The target is ribosomal RNA small subunit methyltransferase G from Clostridia; the sequence may be only one domain of it.

Target: MNFKEKIKNITENYGFNLNNSQIELFERYYEDLIETNKIHNLTTITEENDVIFKHFLDSILPVKLFKDNLKIIDIGCGAGFPSIPLKIINNTLNITAIDSVNKKIDFVSTEIKKLGISSGFDAIHTRIEDLAKNSTYREQFDYVISRALAKIRTNIEYSAPFLKQNGLIICYKGNNYLEELSESENALKGLNCKVIDIKEYYISEIDAKRYIIIIKKIGKTPNKYPRSGNKPRLSPL

Starting nanobody (VHH), numbered sequentially along the chain: QVQLQESGGGLVQPGGSLRLSCAASGSISNLIFMGWYRQPPGKQREWVATILRSGTLVYADSVKGRFAISRDNAKNTVYLQMNDLKPEDTAVYYCNAFLGSRNSWGQGTQVTVSS

Predicted complex (target, then binder):
């Protein structure tokens, strides 16, 4: 089976009905990712089936949570996950993708232009804590999304400052989410956030359970957050 | 505020069974999950099993295939059926409930597996 047939068949098993344009965008994204990864170490996941399951499908599983025209920030976007796959599926999303690693942002910036999805999609080379204090970005987003960023307690501190009141943090998590939640009570309280749902997905071909932790901002974020000097990672709340 | 009451602990021989109950009362409308932790003698509290609002069941590797968590929504009660009990299952078993901000804990029930 060629790539286009694979991704079409795989995603259909999970309730997606990708059109030919979307399928072509995923194929081009895959090809560009693998080619650039020969020069830059963007991802350790390079086998075709693994990319389809662990990057592309994994990113889009929760797409029903994403209403049209949402303003979203992807913190620690890496090579564009989950934001590029989400944008392919729902081109109405307004995405700001940020990462502190210049080579990853260079790839994302170039890729969104190559794919023709750069309208409503910005990539910024920045530290999270620096951008979160910039009034152009602080408290401006409907959703903050992240995958493989940090434990939930740290993620809350990085995310809440970007959210509008009642905005959502959407955390892509694996099997350790319950342990991470057990450590997150101080962060939830201090950042005025509350978990409102946990969405659950199973990718049977790789025997992988995936969890989306949905956290609502229920009060104002104190101006001191996120703390500077990498404190959210080094001395989490 | 949520209040949790465990029951069903006791002394049992290796290979035996016990069923723990945890009745939840109070403000439970926003319940995300309930579950069980245990604290073995001289050790830290460790996770055992969780039942999500969706009904999804999640188990620690050490108890898979031997323990079964279930829920009676009408009674707001969660159960832990413990089969094929081993001496290393000896612990105080705590029920927890998470409503999205913090966990509520029961007082615990002692399970002792001894020959």
């Amino acid at each position: 089976m060629n790539f286009k047939e694979k991704i079409k068949n795989i995603t259909e098993n999970y309730g997606f009905n990708l059109n030919n344009s979307q399928i072509e965008l995923f194929e081009r994204y895959y090809e560009d990712l693998i080619e650039t990864n020969k020069i830059h170490n963007l991802t350790t996941i390079t086998e075709e089936n693994d990319v389809i399951f662990k990057h592309f499908l994994d990113s889009i599983l929760p797409v029903k949570l994403f209403k049209d025209n949402l303003k979203i920030i992807d913190i620690g976007c890496g090579a564009g996950f989950p934001s590029i796959p989400l944008k392919i599926i729902n081109n109405t999303l307004n995405i700001t993708a940020i990462d502190s690693v210049n080579k990853k942002i260079d790839f994302v910036s170039t890729e969104i232009k190559k794919l023709g999805i750069s309208s409503g999609f910005d990539a910024i080379h920045t530290r999270i804590e620096d951008l979160a204090k910039n009034s152009t970005y602080r408290e401006q987003f409907d959703y903050v999304i992240s995958r493989a960023l940090a434990k939930i307690r740290t993620n809350i501190e990085y995310s809440a400052p970007f959210l509008k009141q009642n905005g959502l943090i959407i955390c892509y998590k694996g099997n350790n989410y319950l342990e991470e939640l057990s450590e997150s009570e101080n962060a939830l309280k201090g950042l005025n956030c509350k978990v409102i749902d946990i969405k659950e997905y199973y990718i049977s071909e790789i025997d992988a359970k995936r969890y989306i932790i949905i956290i609502k901002k229920i009060g104002k974020t104190p101006n001191k957050y996120p703390r500077s000097g990498n404190k959210p990672r080094l001395s989490p709340l | 505020q949520v209040q949790l009451q465990e029951s069903g602990g006791g002394l049992v021989q290796p290979g035996g069974s016990l069923r723990l109950s945890c009745a939840a009362s109070g403000s439970i409308s926003n319940l995300i999950f309930m579950g069980w932790y245990r604290q073995p003698p001289g050790k830290q509290r460790e996770w055992v099993a969780t039942i999500l609002r969706s009904g999804t069941l999640v188990y620690a590797d050490s108890v898979k295939g031997r323990f079964a968590i279930s829920r009676d929504n009408a009674k707001n009660t969660v159960y832990l059926q413990m089969n094929d009990l081993k001496p290393e299952d000896t612990a105080v078993y705590y029920c927890n409930a998470f409503l999205g901000s913090r966990n509520s804990w029961g007082q615990g029930t002692q399970v002792t597996v001894s020959s």

Nothing here was measured in a lab: the structures and the binding outcomes alike are computational predictions.

The first variant carried one swap, Ser101Val, in CDR3 of the nanobody. It was predicted to bind better than the starting design, so Val101 was carried forward. Ser101 had only brushed against the target's Glu185, Leu188, Cys193 and Lys194, while Val101 packed against Lys189 and Lys194. A likely reason is that valine offers more nonpolar surface to lie along the carbon chains of those lysines. The gain came despite some losses nearby: the binder's Asn103 gave up hydrogen bonds to Glu185 from both its backbone and its side chain, and the binder's Arg102 ended up near Lys189, which has the same charge.

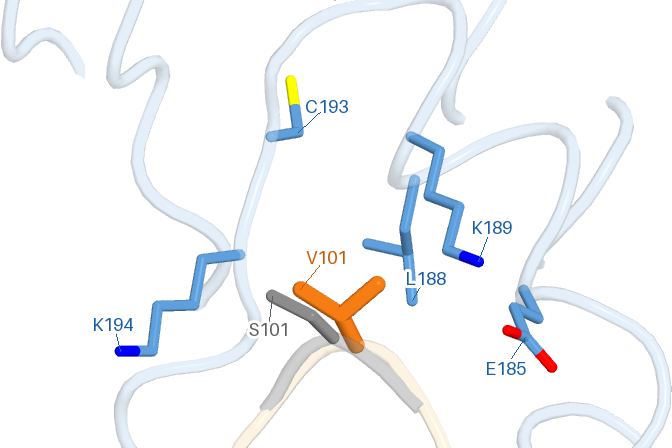
Close-up of Ser101Val, with the old side chain in gray, the new one in orange and the target's Glu185, Leu188, Lys189, Cys193 and Lys194 in blue. The close-ups each come from a single predicted structure, whose polar contacts are dashed; only those that persist from model to model count as bonds in the text.

Phe33Leu was a single swap in CDR1. The calculation strongly disfavored it against the parent sequence, which kept Phe33. In the parent, the phenylalanine packed on Leu178, in a target helix, and on Ile198, in a neighboring strand. Leu33 made only slight contact with either, and the binder's Thr50 lost its own packing on Leu178. Leucine is nonpolar too, so polarity is not the issue; the smaller, non-aromatic side chain probably filled this spot less well.

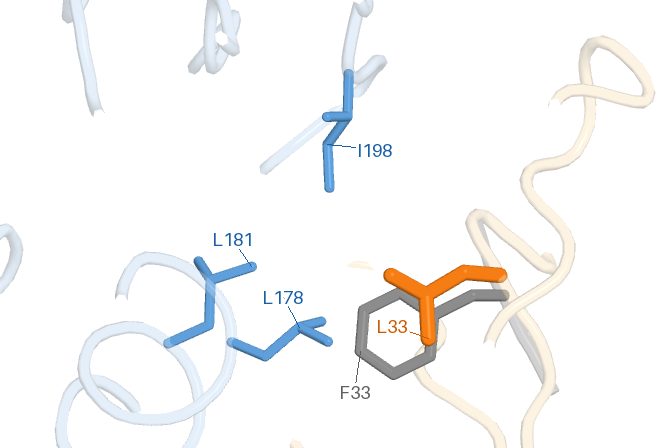
Close-up of Phe33Leu, with the target's Leu178, Leu181 and Ile198.

The next variant paired Phe33Leu with Asn103Asp, joining a CDR1 swap to one in CDR3. By the model it was far less likely to bind than the parent sequence, and neither swap was kept. The parent had Phe33 packed on Leu178 and Ile198, and Asn103 just grazing Ser182 of the target. The variant was not placed on the target with any confidence, so there are no new contacts worth reading. Phe33Leu had already fared about this badly alone, which leaves the effect of Asp103 unknown.

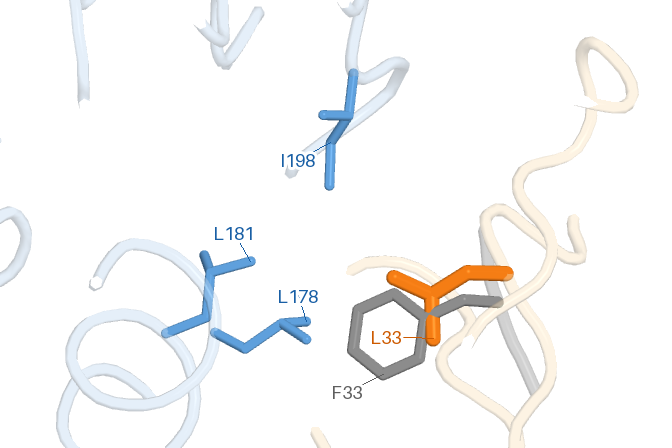
Close-up of Phe33Leu from the paired variant, with the target's Leu178, Leu181 and Ile198.

Ile32Glu put an acidic residue into CDR1. It underperformed the parent sequence in silico by a wide margin, so Ile32 stayed. That isoleucine packed on Ile196 and Ile198, two nonpolar residues on a target strand. With Glu32 the model gave no reliable placement, so the replacement's contacts can't be described. The plausible explanation is charge: glutamate has little to gain from a nonpolar patch and pays to give up water there.

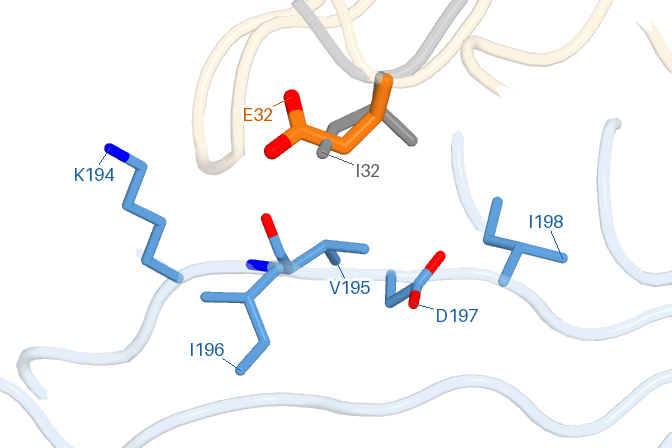
Close-up of Ile32Glu, with the target's Lys194, Val195, Ile196, Asp197 and Ile198.

Ile32Met and Leu52Asn were made together, one in CDR1 and the other in CDR2. The pair was predicted to bind far worse than the parent sequence and was dropped. In the parent, Ile32 packed on Ile196 and Ile198, and Leu52 also packed on Ile198, so the swaps altered two side chains sharing one nonpolar patch. The variant's pose was too uncertain to show what replaced those contacts. Asparagine's polarity looks like a poor match for Ile198, but the two swaps were not separated here, so neither can be blamed on its own.

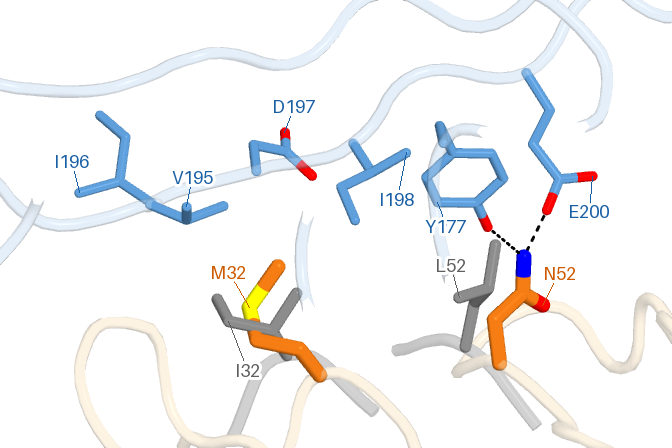
Close-up of Ile32Met and Leu52Asn, with the target's Tyr177, Val195, Ile196, Asp197, Ile198 and Glu200.

Leu52Val tested the CDR2 position by itself. It was heavily disfavored by the calculation, and the parent sequence kept Leu52. The leucine had packed on Ile198; the valine lost that and made only a glancing contact with Tyr177. Valine is just as nonpolar but shorter, so reach is the likely problem. The binder's Asn30 did pick up a hydrogen bond to the backbone of Val195, but that evidently did not make up for the change in the prediction.

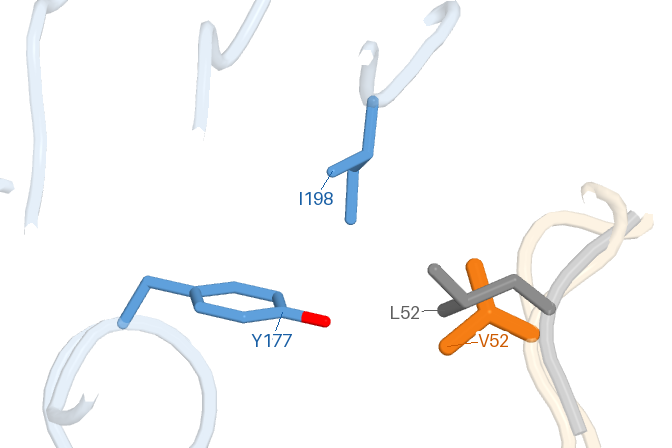
Close-up of Leu52Val, with the target's Tyr177 and Ile198.

Phe98Tyr and Gly100Asn were combined in CDR3. This variant was far less likely to bind than the parent sequence, by the model, and both swaps were discarded. Phe98 had packed on Leu181 and Val195, while Gly100 had paired with Val195 through a hydrogen bond between the two backbones. No dependable pose came back for the variant. Tyrosine adds a polar hydroxyl to a nonpolar contact and asparagine adds a side chain where there was none; either could have hurt, and this pair can't say which did.

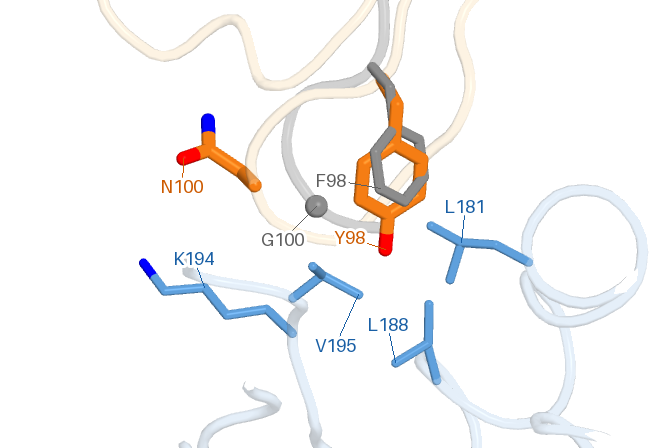
Close-up of Phe98Tyr and Gly100Asn, with the target's Leu181, Leu188, Lys194 and Val195.

Ile32Trp returned to CDR1 with a large aromatic side chain. It was predicted to bind far worse than the parent sequence, so Ile32 was retained again. The isoleucine's packing on Ile196 and Ile198 was the contact at stake, and the tryptophan variant had no trustworthy pose to compare with it. Tryptophan is largely nonpolar, so the charge argument used for Glu32 does not apply. Size is the more likely trouble: the space beside these isoleucines may simply not take so bulky a group.

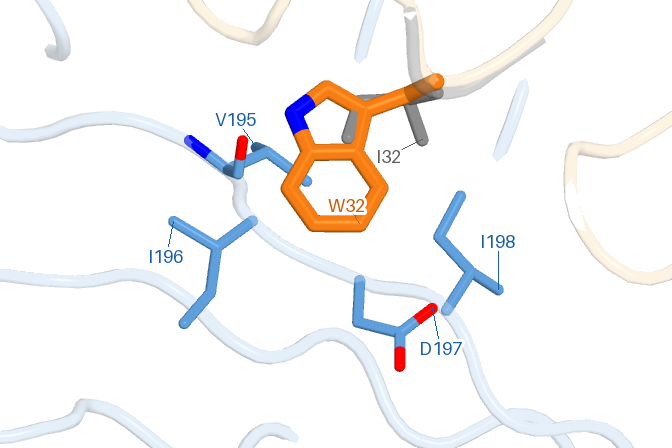
Close-up of Ile32Trp, with the variant laid onto the earlier design's pose, and the target's Val195, Ile196, Asp197 and Ile198.

Thr50Pro was a single CDR2 swap. It underperformed the parent sequence in silico, a plain loss though not a drastic one, and Thr50 stayed. Threonine packed on Leu178, and so did proline, so the direct contact looked preserved. What disappeared was the salt bridge between the binder's Arg53 and the target's Asp197. Whether that accounts for the drop is unclear from this variant alone, and the contacts offer no firmer explanation.

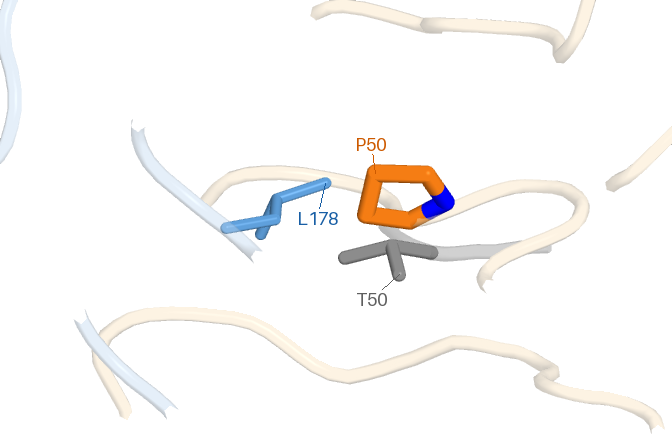
Close-up of Thr50Pro, with the target's Leu178.

Arg53Ser removed that arginine from CDR2 directly. The calculation put it level with the parent sequence, and since it brought no gain, Arg53 was kept. The arginine had formed a salt bridge with Asp197 and a hydrogen bond to the backbone of Ile196; Ser53 had no lasting contact with the target. Asn30 of the binder gained a hydrogen bond to the backbone of Val195, which may have offset part of the loss. The result also weakens the idea that losing the Asp197 salt bridge was enough to explain Thr50Pro.

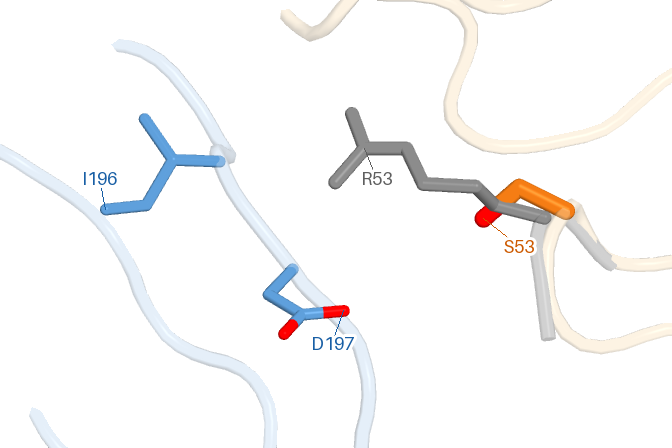
Close-up of Arg53Ser, with the target's Ile196 and Asp197.

Arg102Gly took a charged side chain out of CDR3. The variant outperformed the parent sequence in silico, and Gly102 was carried forward alongside Val101. Arg102 had packed on Glu185 and formed a salt bridge with it, but it also sat close to the like-charged Lys189. Gly102 barely met Glu185. Relief from the repulsion by Lys189 is one possible reason for the gain, though the contacts alone would not have predicted it: Trp47 also lost its packing on Leu178, and Arg53 its hydrogen bond to the backbone of Ile196.

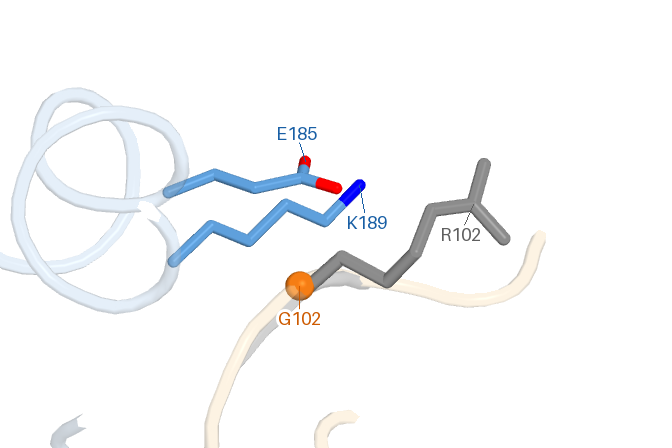
Close-up of Arg102Gly, with the target's Glu185 and Lys189.

Val58Glu in CDR2 and Asn103Phe in CDR3 were introduced together. The pair was predicted to bind better than the parent sequence, and both swaps were carried forward. Val58 had packed on Leu178; Glu58 instead hydrogen-bonded to and packed on Tyr177 and Tyr211. Asn103 had only skimmed Glu185, whereas Phe103 packed on Leu181 and Ser182. Elsewhere, Ile32 gained packing on Val195, Phe33 on Leu181 and Trp47 on Leu178, while Thr50 lost its contact with Leu178. The new residues plausibly suit their neighbors, a polar group beside tyrosine hydroxyls and an aromatic ring against leucine, but this variant doesn't divide the credit.

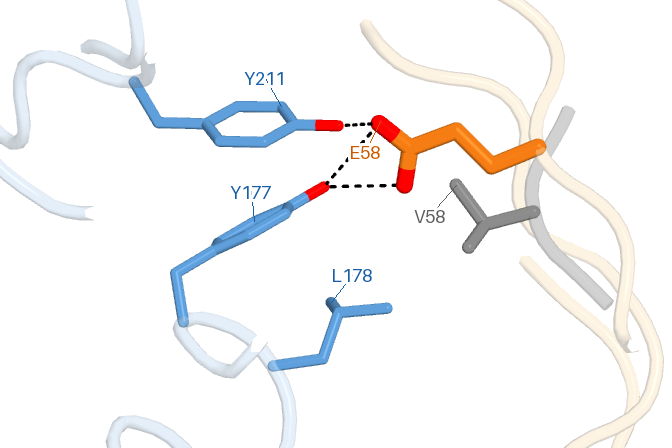
Close-up of Val58Glu, with the target's Tyr177, Leu178 and Tyr211.

Val101Ile added a little nonpolar bulk at the CDR3 position changed at the outset. The model saw no real difference from the parent sequence, so Val101 stayed. Isoleucine packed on Lys189 and Lys194, just as valine had. The likely reading is that valine already covered what this spot offers, leaving the extra carbon little to add.

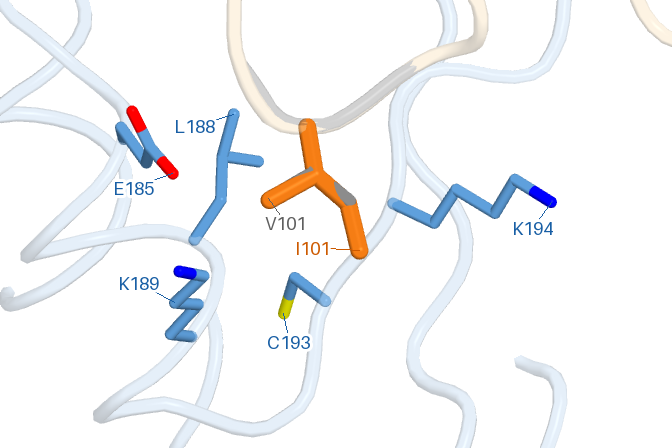
Close-up of Val101Ile, with the target's Glu185, Leu188, Lys189, Cys193 and Lys194.

Val101Leu tried a differently shaped nonpolar side chain in the same place. It was rated on par with the parent sequence, and Val101 was again retained. Leucine also packed on Lys189 and Lys194. Together with the isoleucine result, this suggests that a nonpolar side chain matters here more than its exact shape.

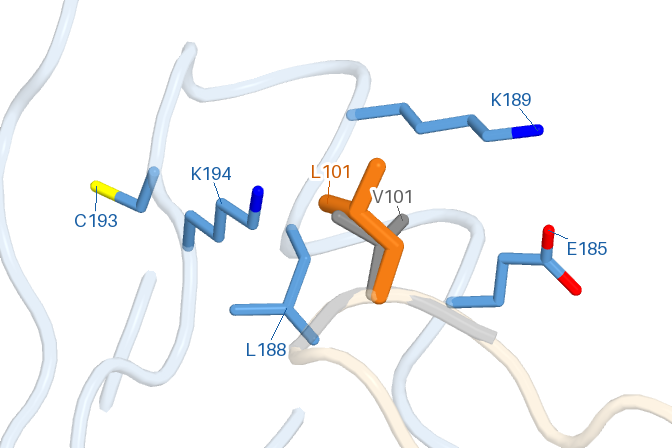
Close-up of Val101Leu, with the target's Glu185, Leu188, Lys189, Cys193 and Lys194.

Phe103Gly stripped the side chain from CDR3 position 103. It was less likely to bind than the parent sequence, by the model, so Phe103 stayed. Phe103 had packed on Leu181 and Ser182, while Gly103 only touched Glu185 lightly. Phe33 lost its packing on Leu181 as well. Glu58 let go of its packing on Tyr177 and Tyr211, packing on Leu178 and forming a salt bridge with Lys209 instead, and Thr50 regained Leu178. The simplest inference is that the lost aromatic surface cost more than those new contacts returned.

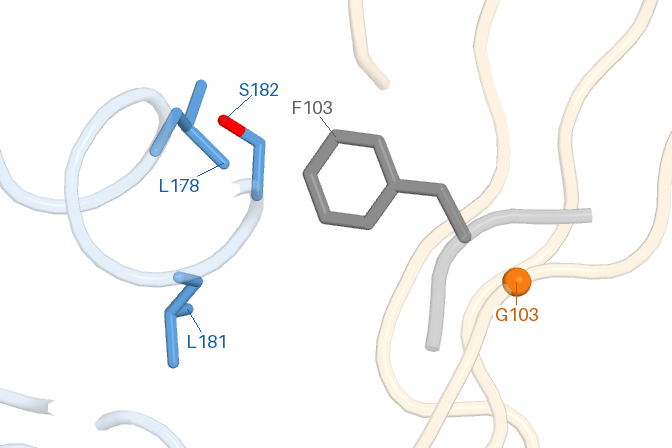
Close-up of Phe103Gly, with the target's Leu178, Leu181 and Ser182.

The best design overall therefore carried Ser101Val, Arg102Gly, Val58Glu and Asn103Phe, and it was predicted to bind far better than the starting nanobody.

Final sequence: QVQLQESGGGLVQPGGSLRLSCAASGSISNLIFMGWYRQPPGKQREWVATILRSGTLEYADSVKGRFAISRDNAKNTVYLQMNDLKPEDTAVYYCNAFLGVGFSWGQGTQVTVSS

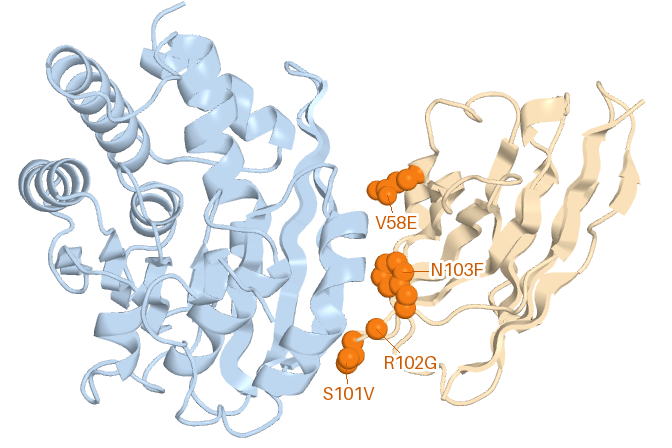
The whole final complex, with the target in pale blue, the binder in pale orange and the side chains that differ from the start as orange spheres.

What this target seems to want is a nonpolar core with selected polar contacts at its edge. The predictions favor Ile32, Phe33 and Leu52 against the surface around Leu178, Ile196 and Ile198. Avoid charge or large bulk at 32, and don't shorten 33 or 52. Methionine at 32 remains unresolved, because it was tried only alongside Leu52Asn.

In CDR3, keep a nonpolar side chain at 101; valine, isoleucine and leucine were predicted to be equivalent. Glycine was favored over arginine at 102, so be wary of positive charge near Lys189. At 103, phenylalanine was favored over glycine, consistent with an aromatic group suiting Leu181. Leave Phe98 and Gly100 alone unless you can test them separately.

In CDR2, glutamate at 58 looks promising beside Tyr177 and Tyr211, but its own contribution was never isolated. Avoid proline at 50. Arg53 appears replaceable, despite its salt bridge with Asp197. Ser54 and Thr56 were predicted to hydrogen-bond to Glu200, and Trp47 to pack on Leu178; none of the three was varied, so keeping them is the cautious choice, not a tested rule.